# Tuning a minibinder against a flagellar brake protein

The target, a flagellar brake protein from Desulfatirhabdium butyrativorans: METNIRVPNGGNRLSIELGSALNLQFPNEPSRHMFSLIGMDIDELLIVKPKAFPQVRHLINEGVSVVVRYLSNGKVFGFRSMIQGKVVKPLPMVFLSYPDHLETINLRQKERIYCYLPAQLVTEQATLPGMVVDLSEGGCRWVSKNPLLPKEIHLAVNETIHIAFPLPGKCGVIKMQAMVRVVNQEPGLIQIGMAFQNLDAQTVEDIARYVAEARSVQQKMA

The starting minibinder, 66 residues long: MNEYDRFTNVVFYLIQSGLYDQARKYIKQFFKRMYAENPNGVKLTDEEMDEIVDLMMDLVKERLAQ

Folding the sequences together gives this model.
Amino acid sequence: METNIRVPNGGNRLSIELGSALNLQFPNEPSRHMFSLIGMDIDELLIVKPKAFPQVRHLINEGVSVVVRYLSNGKVFGFRSMIQGKVVKPLPMVFLSYPDHLETINLRQKERIYCYLPAQLVTEQATLPGMVVDLSEGGCRWVSKNPLLPKEIHLAVNETIHIAFPLPGKCGVIKMQAMVRVVNQEPGLIQIGMAFQNLDAQTVEDIARYVAEARSVQQKMA
Amino acid sequence: MNEYDRFTNVVFYLIQSGLYDQARKYIKQFFKRMYAENPNGVKLTDEEMDEIVDLMMDLVKERLAQ
Repeated sequence: METNIRVPNGGNRLSIELGSALNLQFPNEPSRHMFSLIGMDIDELLIVKPKAFPQVRHLINEGVSVVVRYLSNGKVFGFRSMIQGKVVKPLPMVFLSYPDHLETINLRQKERIYCYLPAQLVTEQATLPGMVVDLSEGGCRWVSKNPLLPKEIHLAVNETIHIAFPLPGKCGVIKMQAMVRVVNQEPGLIQIGMAFQNLDAQTVEDIARYVAEARSVQQKMA
Repeated sequence: MNEYDRFTNVVFYLIQSGLYDQARKYIKQFFKRMYAENPNGVKLTDEEMDEIVDLMMDLVKERLAQ
């Protein structure tokens, strides 16, 4: 299963050039099929052309929901869309709904596990107590709330910080350098998503082992 | 199943059952043991520990409300 981060797309032109390849995934179809983008009407519809119409003709039905994937600036994006209709003459064209949300797909990112690990986030200004609430080999999400927080906290995306927490099954606390990727701040609550940086080999192995063990347990409990 | 997984299962059960005081005591005892096993690691004051326990309580309650 691919890992996704959803973002809103209302009012924005998709970052896809005309003629660009699109990968469409149809329900109950193991093969993915290639299309190209030939037009868009922002917030209304997309116009796409199948690469091999005879191979997909039977799949293109009004009301069918598809997953569209494309490459932009070295990243894979995806969105869900609904087939609005098709024409066959003078050439096959398929009309898709314009997406209201985009998903970024990190093909190298492994599924995150849920956890509740007491943790300290260390900035240039303060050491902030909180909790790591999800974890992968490459990063984590840390949360904290009042009264654990100072009255004013300023953290920016791409800021370098340290995160420290105990890792179950290992003696000691691990401390890692990380880069801030997401800052979500509400009154009295902050959540920081981060990517680990410059980990030594032992720390990489320890995190990977814990995540693999936790994933196995969490799958059994589902 | 390791000790930590058993711990989280018990915490969810206690909170789901409305046994909040028991859950707080159980979480605090577990976290204190975790930090005692690492004397050179992260140090929390007793007050910070209580707030971390309450944070876990809130997060579990929120997850159970879904």

The site centres on the target's Y116, L117 and P118, together with a strand carrying P129, G130 and M131. The binder's third helix covers that strand and reaches the target's K145 and L148. Its second helix and the following loop lie against the target's P118, Q120, P166 and V173, while its first helix extends to V217 on a target helix.

All structures and binding effects described here come from computation, not measurement. Each step makes substitutions in the running best, initially the starting design, and is compared with it. In what follows, residues numbered up to 66 are the binder's, and higher numbers are the target's.

## The loop and the flanking helices

Step 1 makes G41->Q in the binder's loop, where glycine only grazes the target's V173. Put simply, the binder is predicted to stick just as before. The glutamine rests against V173, but that contact seems to add little, and G41 stays.

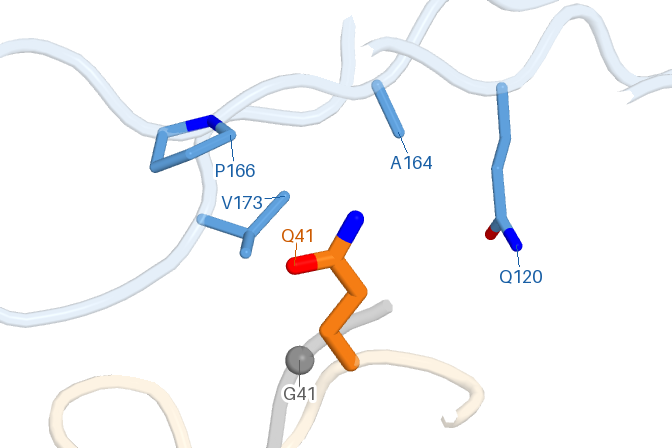
G41->Q near target Q120, A164, P166 and V173, with the old residue gray, the new one orange and the target's residues blue. The close-ups each come from a single predicted structure, whose polar contacts are dashed; only those that persist from model to model count as bonds in the text.

Step 2 tries Y4->W in the first helix. The tyrosine hydrogen-bonds to the backbone of target Y116 and lies against L117 and P168. By the model's reckoning, the variant is as good a binder as the running best. Tryptophan loses the hydrogen bond but also reaches P118 and P166, so wider nonpolar contact may offset the loss. Y4 is retained.

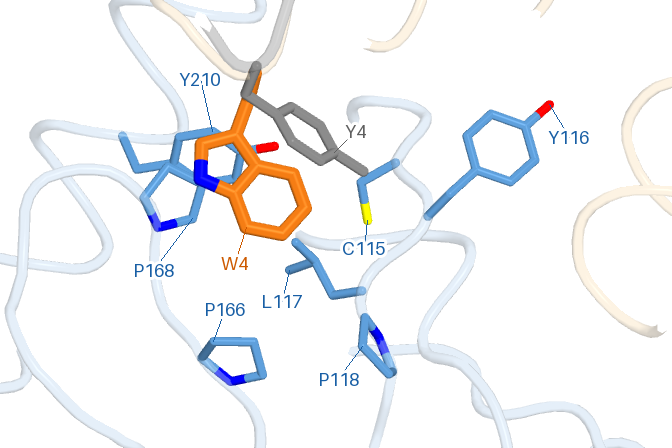
Y4->W among target Y116, L117, P118, P166 and P168.

Step 3 makes L55->Y in the third helix, where leucine sits against the target's G130, V143 and K145. For L55->Y, the model expects binding to fall. No reliable bound arrangement emerges, so the new contacts are unknown. A long, rigid ring may not fit this close to the target's strands, and the leucine stays.

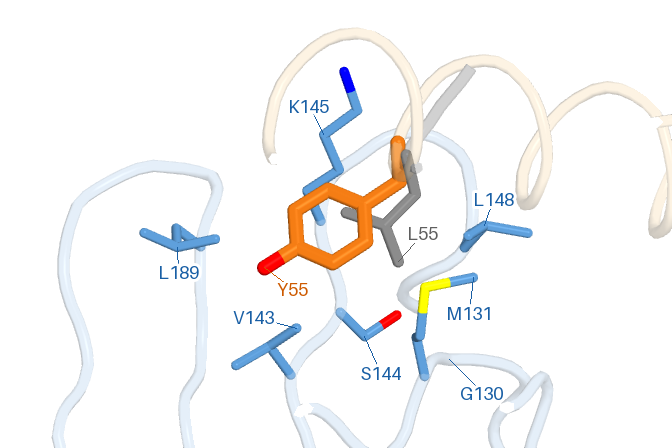
L55->Y laid onto the earlier design's pose, beside target G130, M131, V143 and K145.

Step 4, E48->W, replaces a third-helix glutamate that touches target P129. Here the substitution keeps predicted binding steady. Tryptophan meets both P129 and L148, while the binder's D5 loses touch with V217. The larger side chain brings no evident net benefit and is not kept.

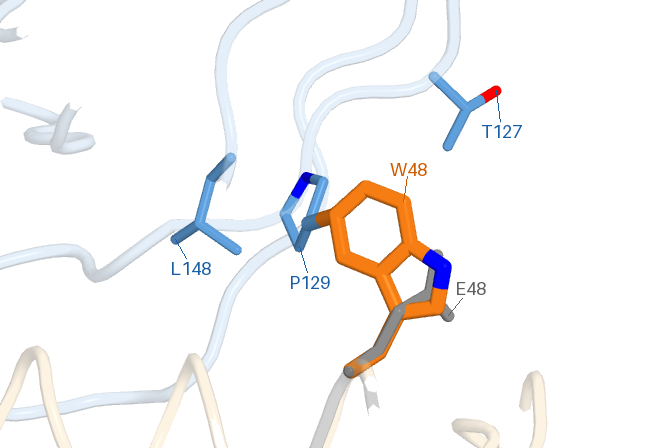
E48->W near target T127, P129 and L148, with the old binder laid onto the new pose.

Step 5 returns to the leucine against target G130, V143 and K145 with L55->I. One would expect this variant to bind just as tightly as the running best. Isoleucine touches G130, M131, S144 and K145, suggesting that the position accepts a similarly sized aliphatic group more readily than tyrosine. The running best is unchanged.

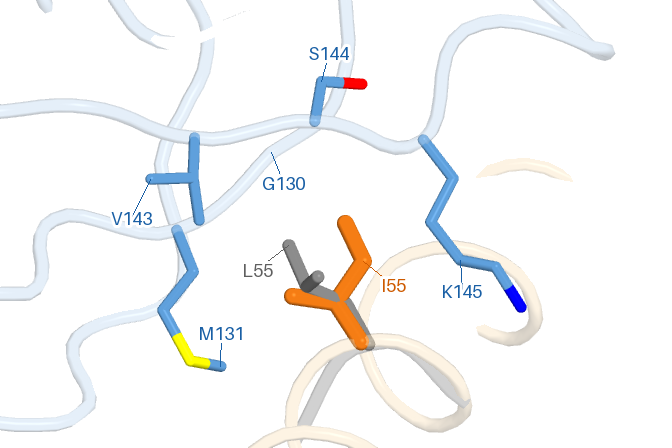
L55->I near target G130, M131, S144 and K145, with the old binder laid onto the new pose.

## Where the loop meets the third helix

Step 6 combines L44->I/E51->S. The loop leucine contacts target Q120, and the helical glutamate lies against P147 and L148. Put simply, the pair leaves the modelled grip as it was. I44 only brushes Q120, S51 meets N146, and the binder's E62 gains a salt bridge to K145. These shifts may cancel, and neither substitution is kept.

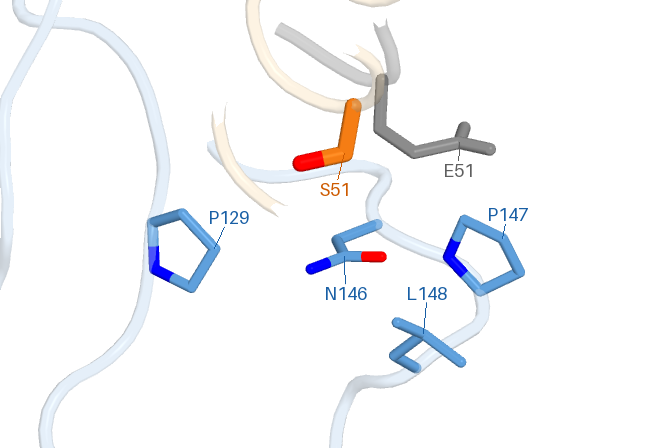
E51->S beside target P129, N146, P147 and L148.

Step 7 makes I52->S/L59->V in the third helix. I52 covers the target's P118, P129 and G130, while L59 covers Y116 and M131. By the model's reckoning, this variant is a weaker binder, and it cannot be placed on the target with confidence. Both substitutions remove nonpolar bulk, a plausible cause, although their effects cannot be separated. Both are dropped.

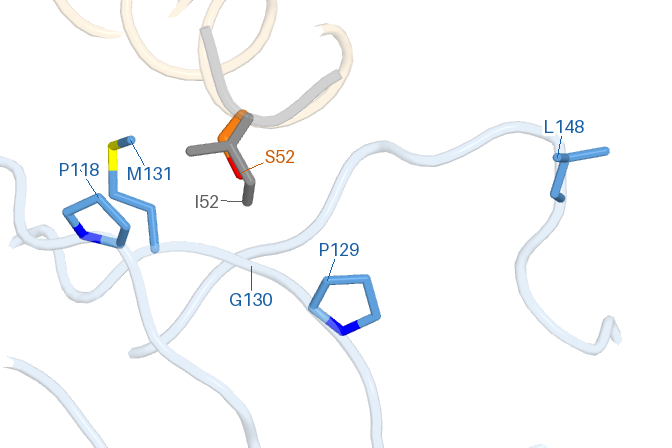
I52->S beside target P118, P129, G130 and M131.

Step 8 pairs D5->E/V42->I. The first-helix aspartate touches target V217, and the loop valine touches Q120 and A164. For this pair, the model expects binding to rise. E5 still meets V217, and I42 lies against A119 and Q120. The binder's N38 also gains a hydrogen bond to the G172 backbone, while E48 and I52 reach L148. Slightly longer side chains may seat the binder better, though neither can be credited alone. Both enter the running best.

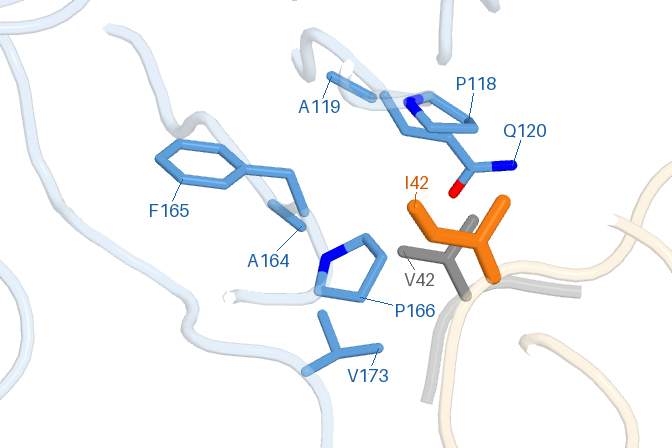
V42->I among target A119, Q120, A164, P166 and V173.

Step 9 tries G41->V/D58->Q. The glycine scarcely reaches target V173, while D58, in the third helix, forms a salt bridge with K145. Here the pair keeps computed binding steady. V41 rests on V173 and Q58 largely lets go of K145, but the binder's E51 takes over the salt bridge, which may compensate. Neither substitution is carried forward.

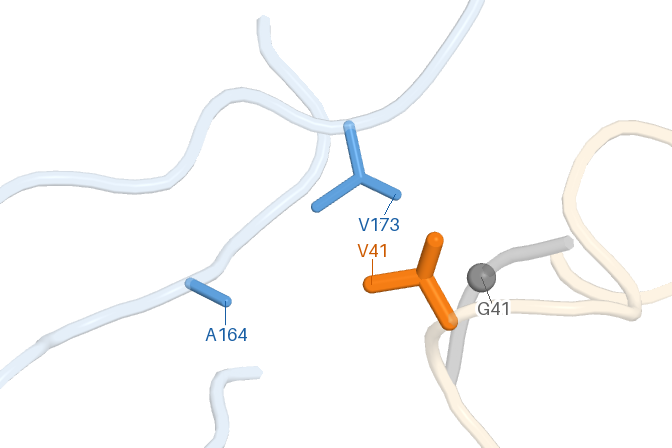
G41->V near target A164 and V173, with the old binder laid onto the new pose.

Step 10 makes F12->L/G41->Q, changing a first-helix ring that touches target Y116 along with the glycine beside V173. One would expect the variant to bind as tightly as the running best. L12 has no lasting target contact, while Q41 lies on V173 and hydrogen-bonds to its backbone. Either F12 contributes little or the glutamine makes up for it. The running best stands.

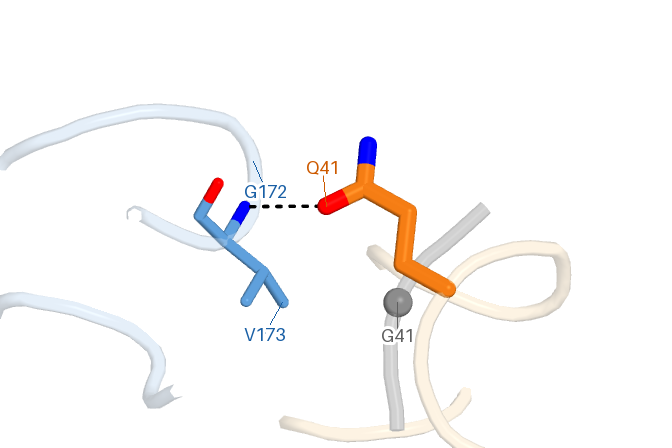
G41->Q beside target G172 and V173.

## The surface around the target's P118

Step 11 makes L44->F. In the running best, this loop leucine only skims the target's Q120 and P129. Put simply, L44->F is predicted to make the binder stick more tightly. The ring spans P118, A119, Q120 and P129, and the binder's Y35 gains a hydrogen bond to the P118 backbone. Phenylalanine probably fills space that leucine leaves open, and it is carried forward.

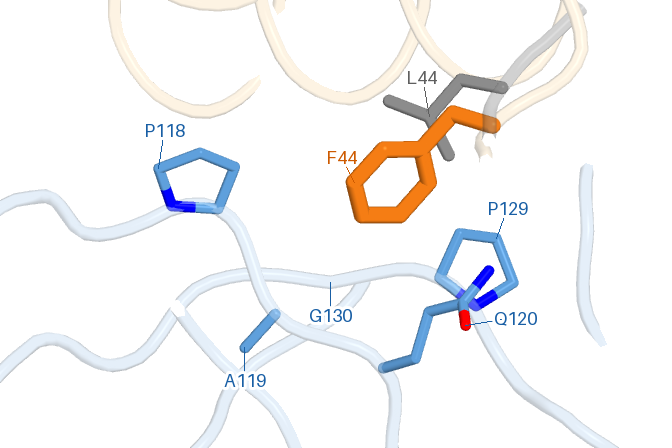
L44->F against target P118, A119, Q120 and P129.

Step 12, F44->I, exchanges that ring on target P118, A119, Q120 and P129 for a branched side chain. By the model's reckoning, the variant is a weaker binder than the running best. Isoleucine makes only glancing contact with Q120, as in step 6. This suggests that the position rewards reach and breadth beyond mere hydrophobicity, and F44 stays.

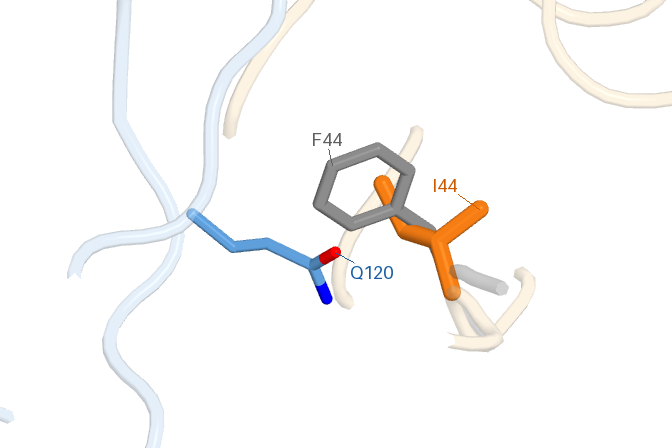
F44->I near target Q120, with the old binder laid onto the new pose.

Step 13 tries I52->F, where isoleucine now touches the target's P118 and P129. For I52->F, the model expects binding to rise. The ring keeps those partners and adds G130 and M131, while the binder's N2 and N40 gain hydrogen bonds to E213 and the V173 backbone, respectively. Because G130 has no side chain, it may leave a shallow surface suited to a flat ring. F52 joins the running best.

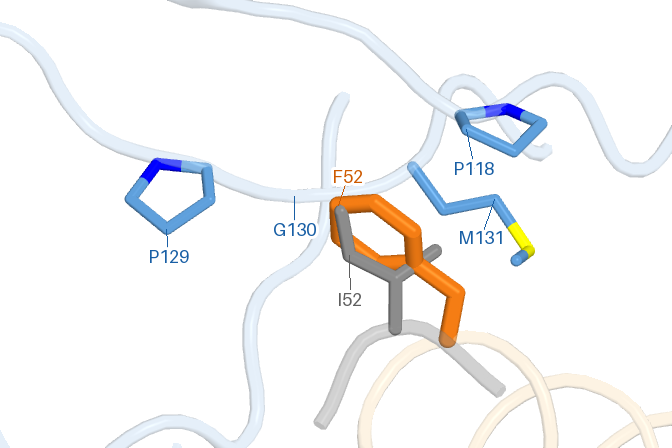
I52->F against target P118, P129, G130 and M131.

Step 14 combines F31->H/M56->I. F31, in the second helix, covers target P118 and M131, and M56, in the third, touches Y116. Here the pair lowers predicted binding. H31 keeps only P118, although I56 meets both Y116 and M131. The binder's Y4 and Y35 lose their hydrogen bonds to the target backbone. A smaller, more polar ring may unsettle this patch, but I56 could also be responsible. Both are discarded.

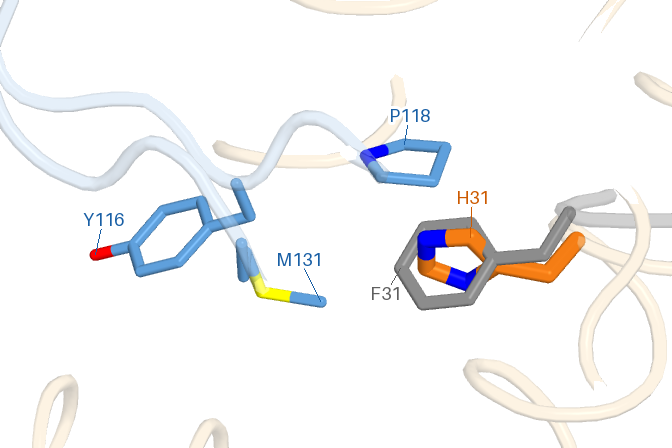
F31->H beside target Y116, P118 and M131.

Step 15 makes F31->Y/N38->L, changing the same ring on target P118 and M131 and a loop asparagine that now just grazes V173. One would expect this variant to bind more tightly than the running best. Y31 preserves the ring contacts and adds a hydrogen bond to the Y116 backbone, while L38 settles against P166 and G172. The hydroxyl, the added nonpolar contact or both could explain the gain, and both substitutions are kept.

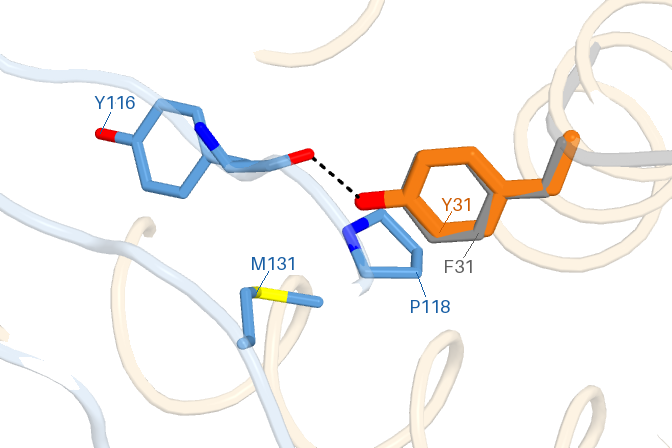
F31->Y near target Y116, P118 and M131, with the old binder laid onto the new pose.

## The edges and centre of the site

Step 16 makes N9->M in the first helix, where asparagine touches target G74 and hydrogen-bonds to its backbone. Put simply, N9->M makes the modelled binder stick more tightly. Methionine leaves G74 for M221 on the target helix. Pairing flexible, nonpolar side chains may be worth more than a hydrogen bond for which water competes. M9 is carried forward.

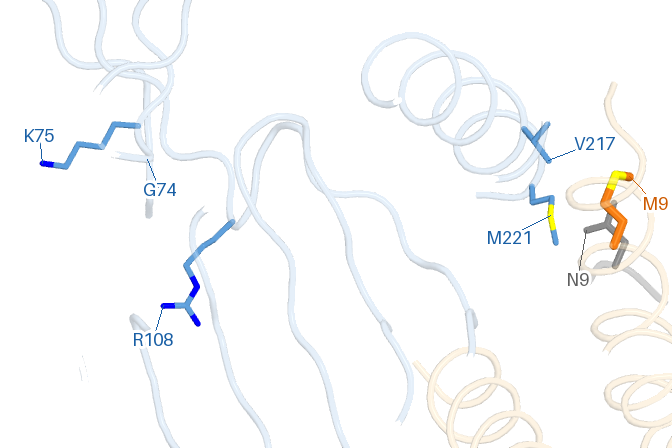
N9->M with target G74, V217 and M221.

Step 17 repeats G41->Q in the present running best, where glycine still hardly meets target V173. By the model's reckoning, the variant binds as well as the running best. Q41 contacts V173 and hydrogen-bonds to its backbone, but the binder's P39 loses C171 and G172, and I42 loses A164. The loop appears to trade contacts, and G41 remains.

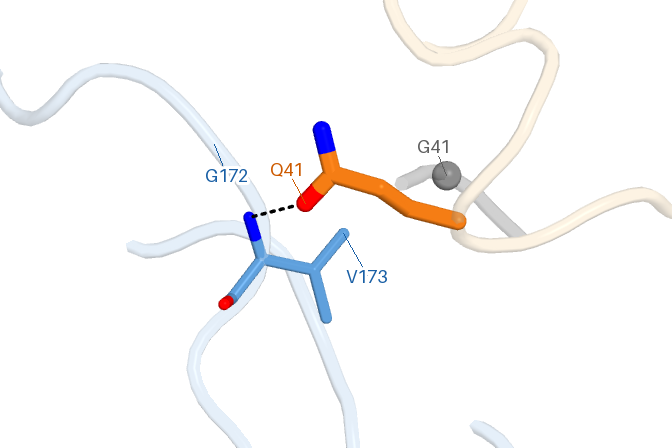
G41->Q next to target G172 and V173.

Step 18 pairs Y31->M/N40->K. The tyrosine hydrogen-bonds to the backbone of target Y116 and covers P118 and M131, while the loop asparagine lightly touches V173 and K175. For this pair, the model expects binding to fall sharply. M31 retains only M131, K40 finds no stable partner, and the binder shifts on the target, with Y4 and Y35 losing their hydrogen bonds to its backbone. Removing the ring is a likely cause, echoing step 14, though the lysine's share is unknown. Neither substitution is kept.

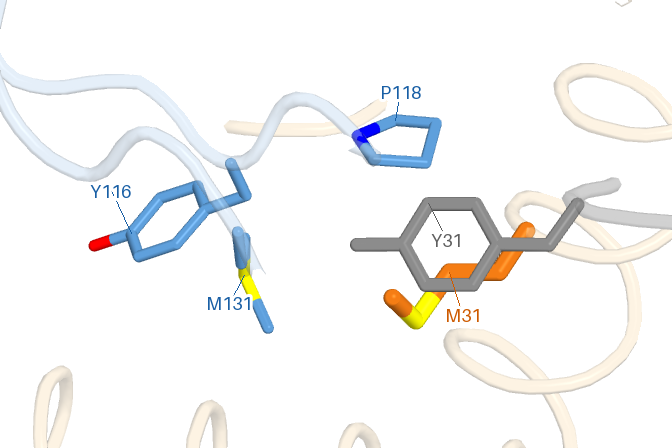
Y31->M beside target Y116, P118 and M131.

## The whole interface

The overall best design comes from step 16 and carries D5->E/N9->M/F31->Y/N38->L/V42->I/L44->F/I52->F. It is predicted to bind far better than the starting design, with a confidently modelled interface.

Its sequence: MNEYERFTMVVFYLIQSGLYDQARKYIKQFYKRMYAELPNGIKFTDEEMDEFVDLMMDLVKERLAQ

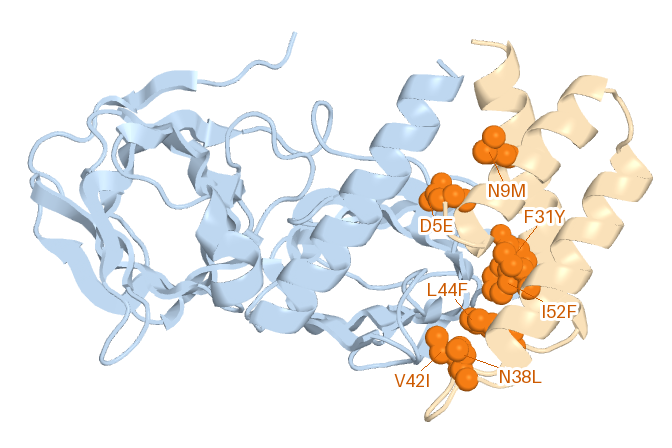
The final complex, with the target pale blue, the binder pale orange and the side chains that differ from the start as orange spheres.

The predictions favor aromatic rings around the target's P118, P129 and M131. Phenylalanines at binder positions 44 and 52 each help as single substitutions. Tyrosine at 31, tested only alongside leucine at 38, joins Y4 and Y35 in hydrogen-bonding to the target backbone at Y116 and P118. Toward the edges, the predictions favor methionine at 9 and, as a pair, glutamate at 5 with isoleucine at 42.

Position 55 is best left a medium-sized aliphatic residue, while the larger side chains tried at 4, 41 and 48 bring no predicted gain. The changes to avoid are tyrosine at 55, a smaller aliphatic residue at 44, shrinking 52 and 59 together, and the combinations that put histidine or methionine at 31. Overall, the modelled target prefers broad nonpolar cover over its central prolines, with tyrosine hydroxyls placed to meet its backbone.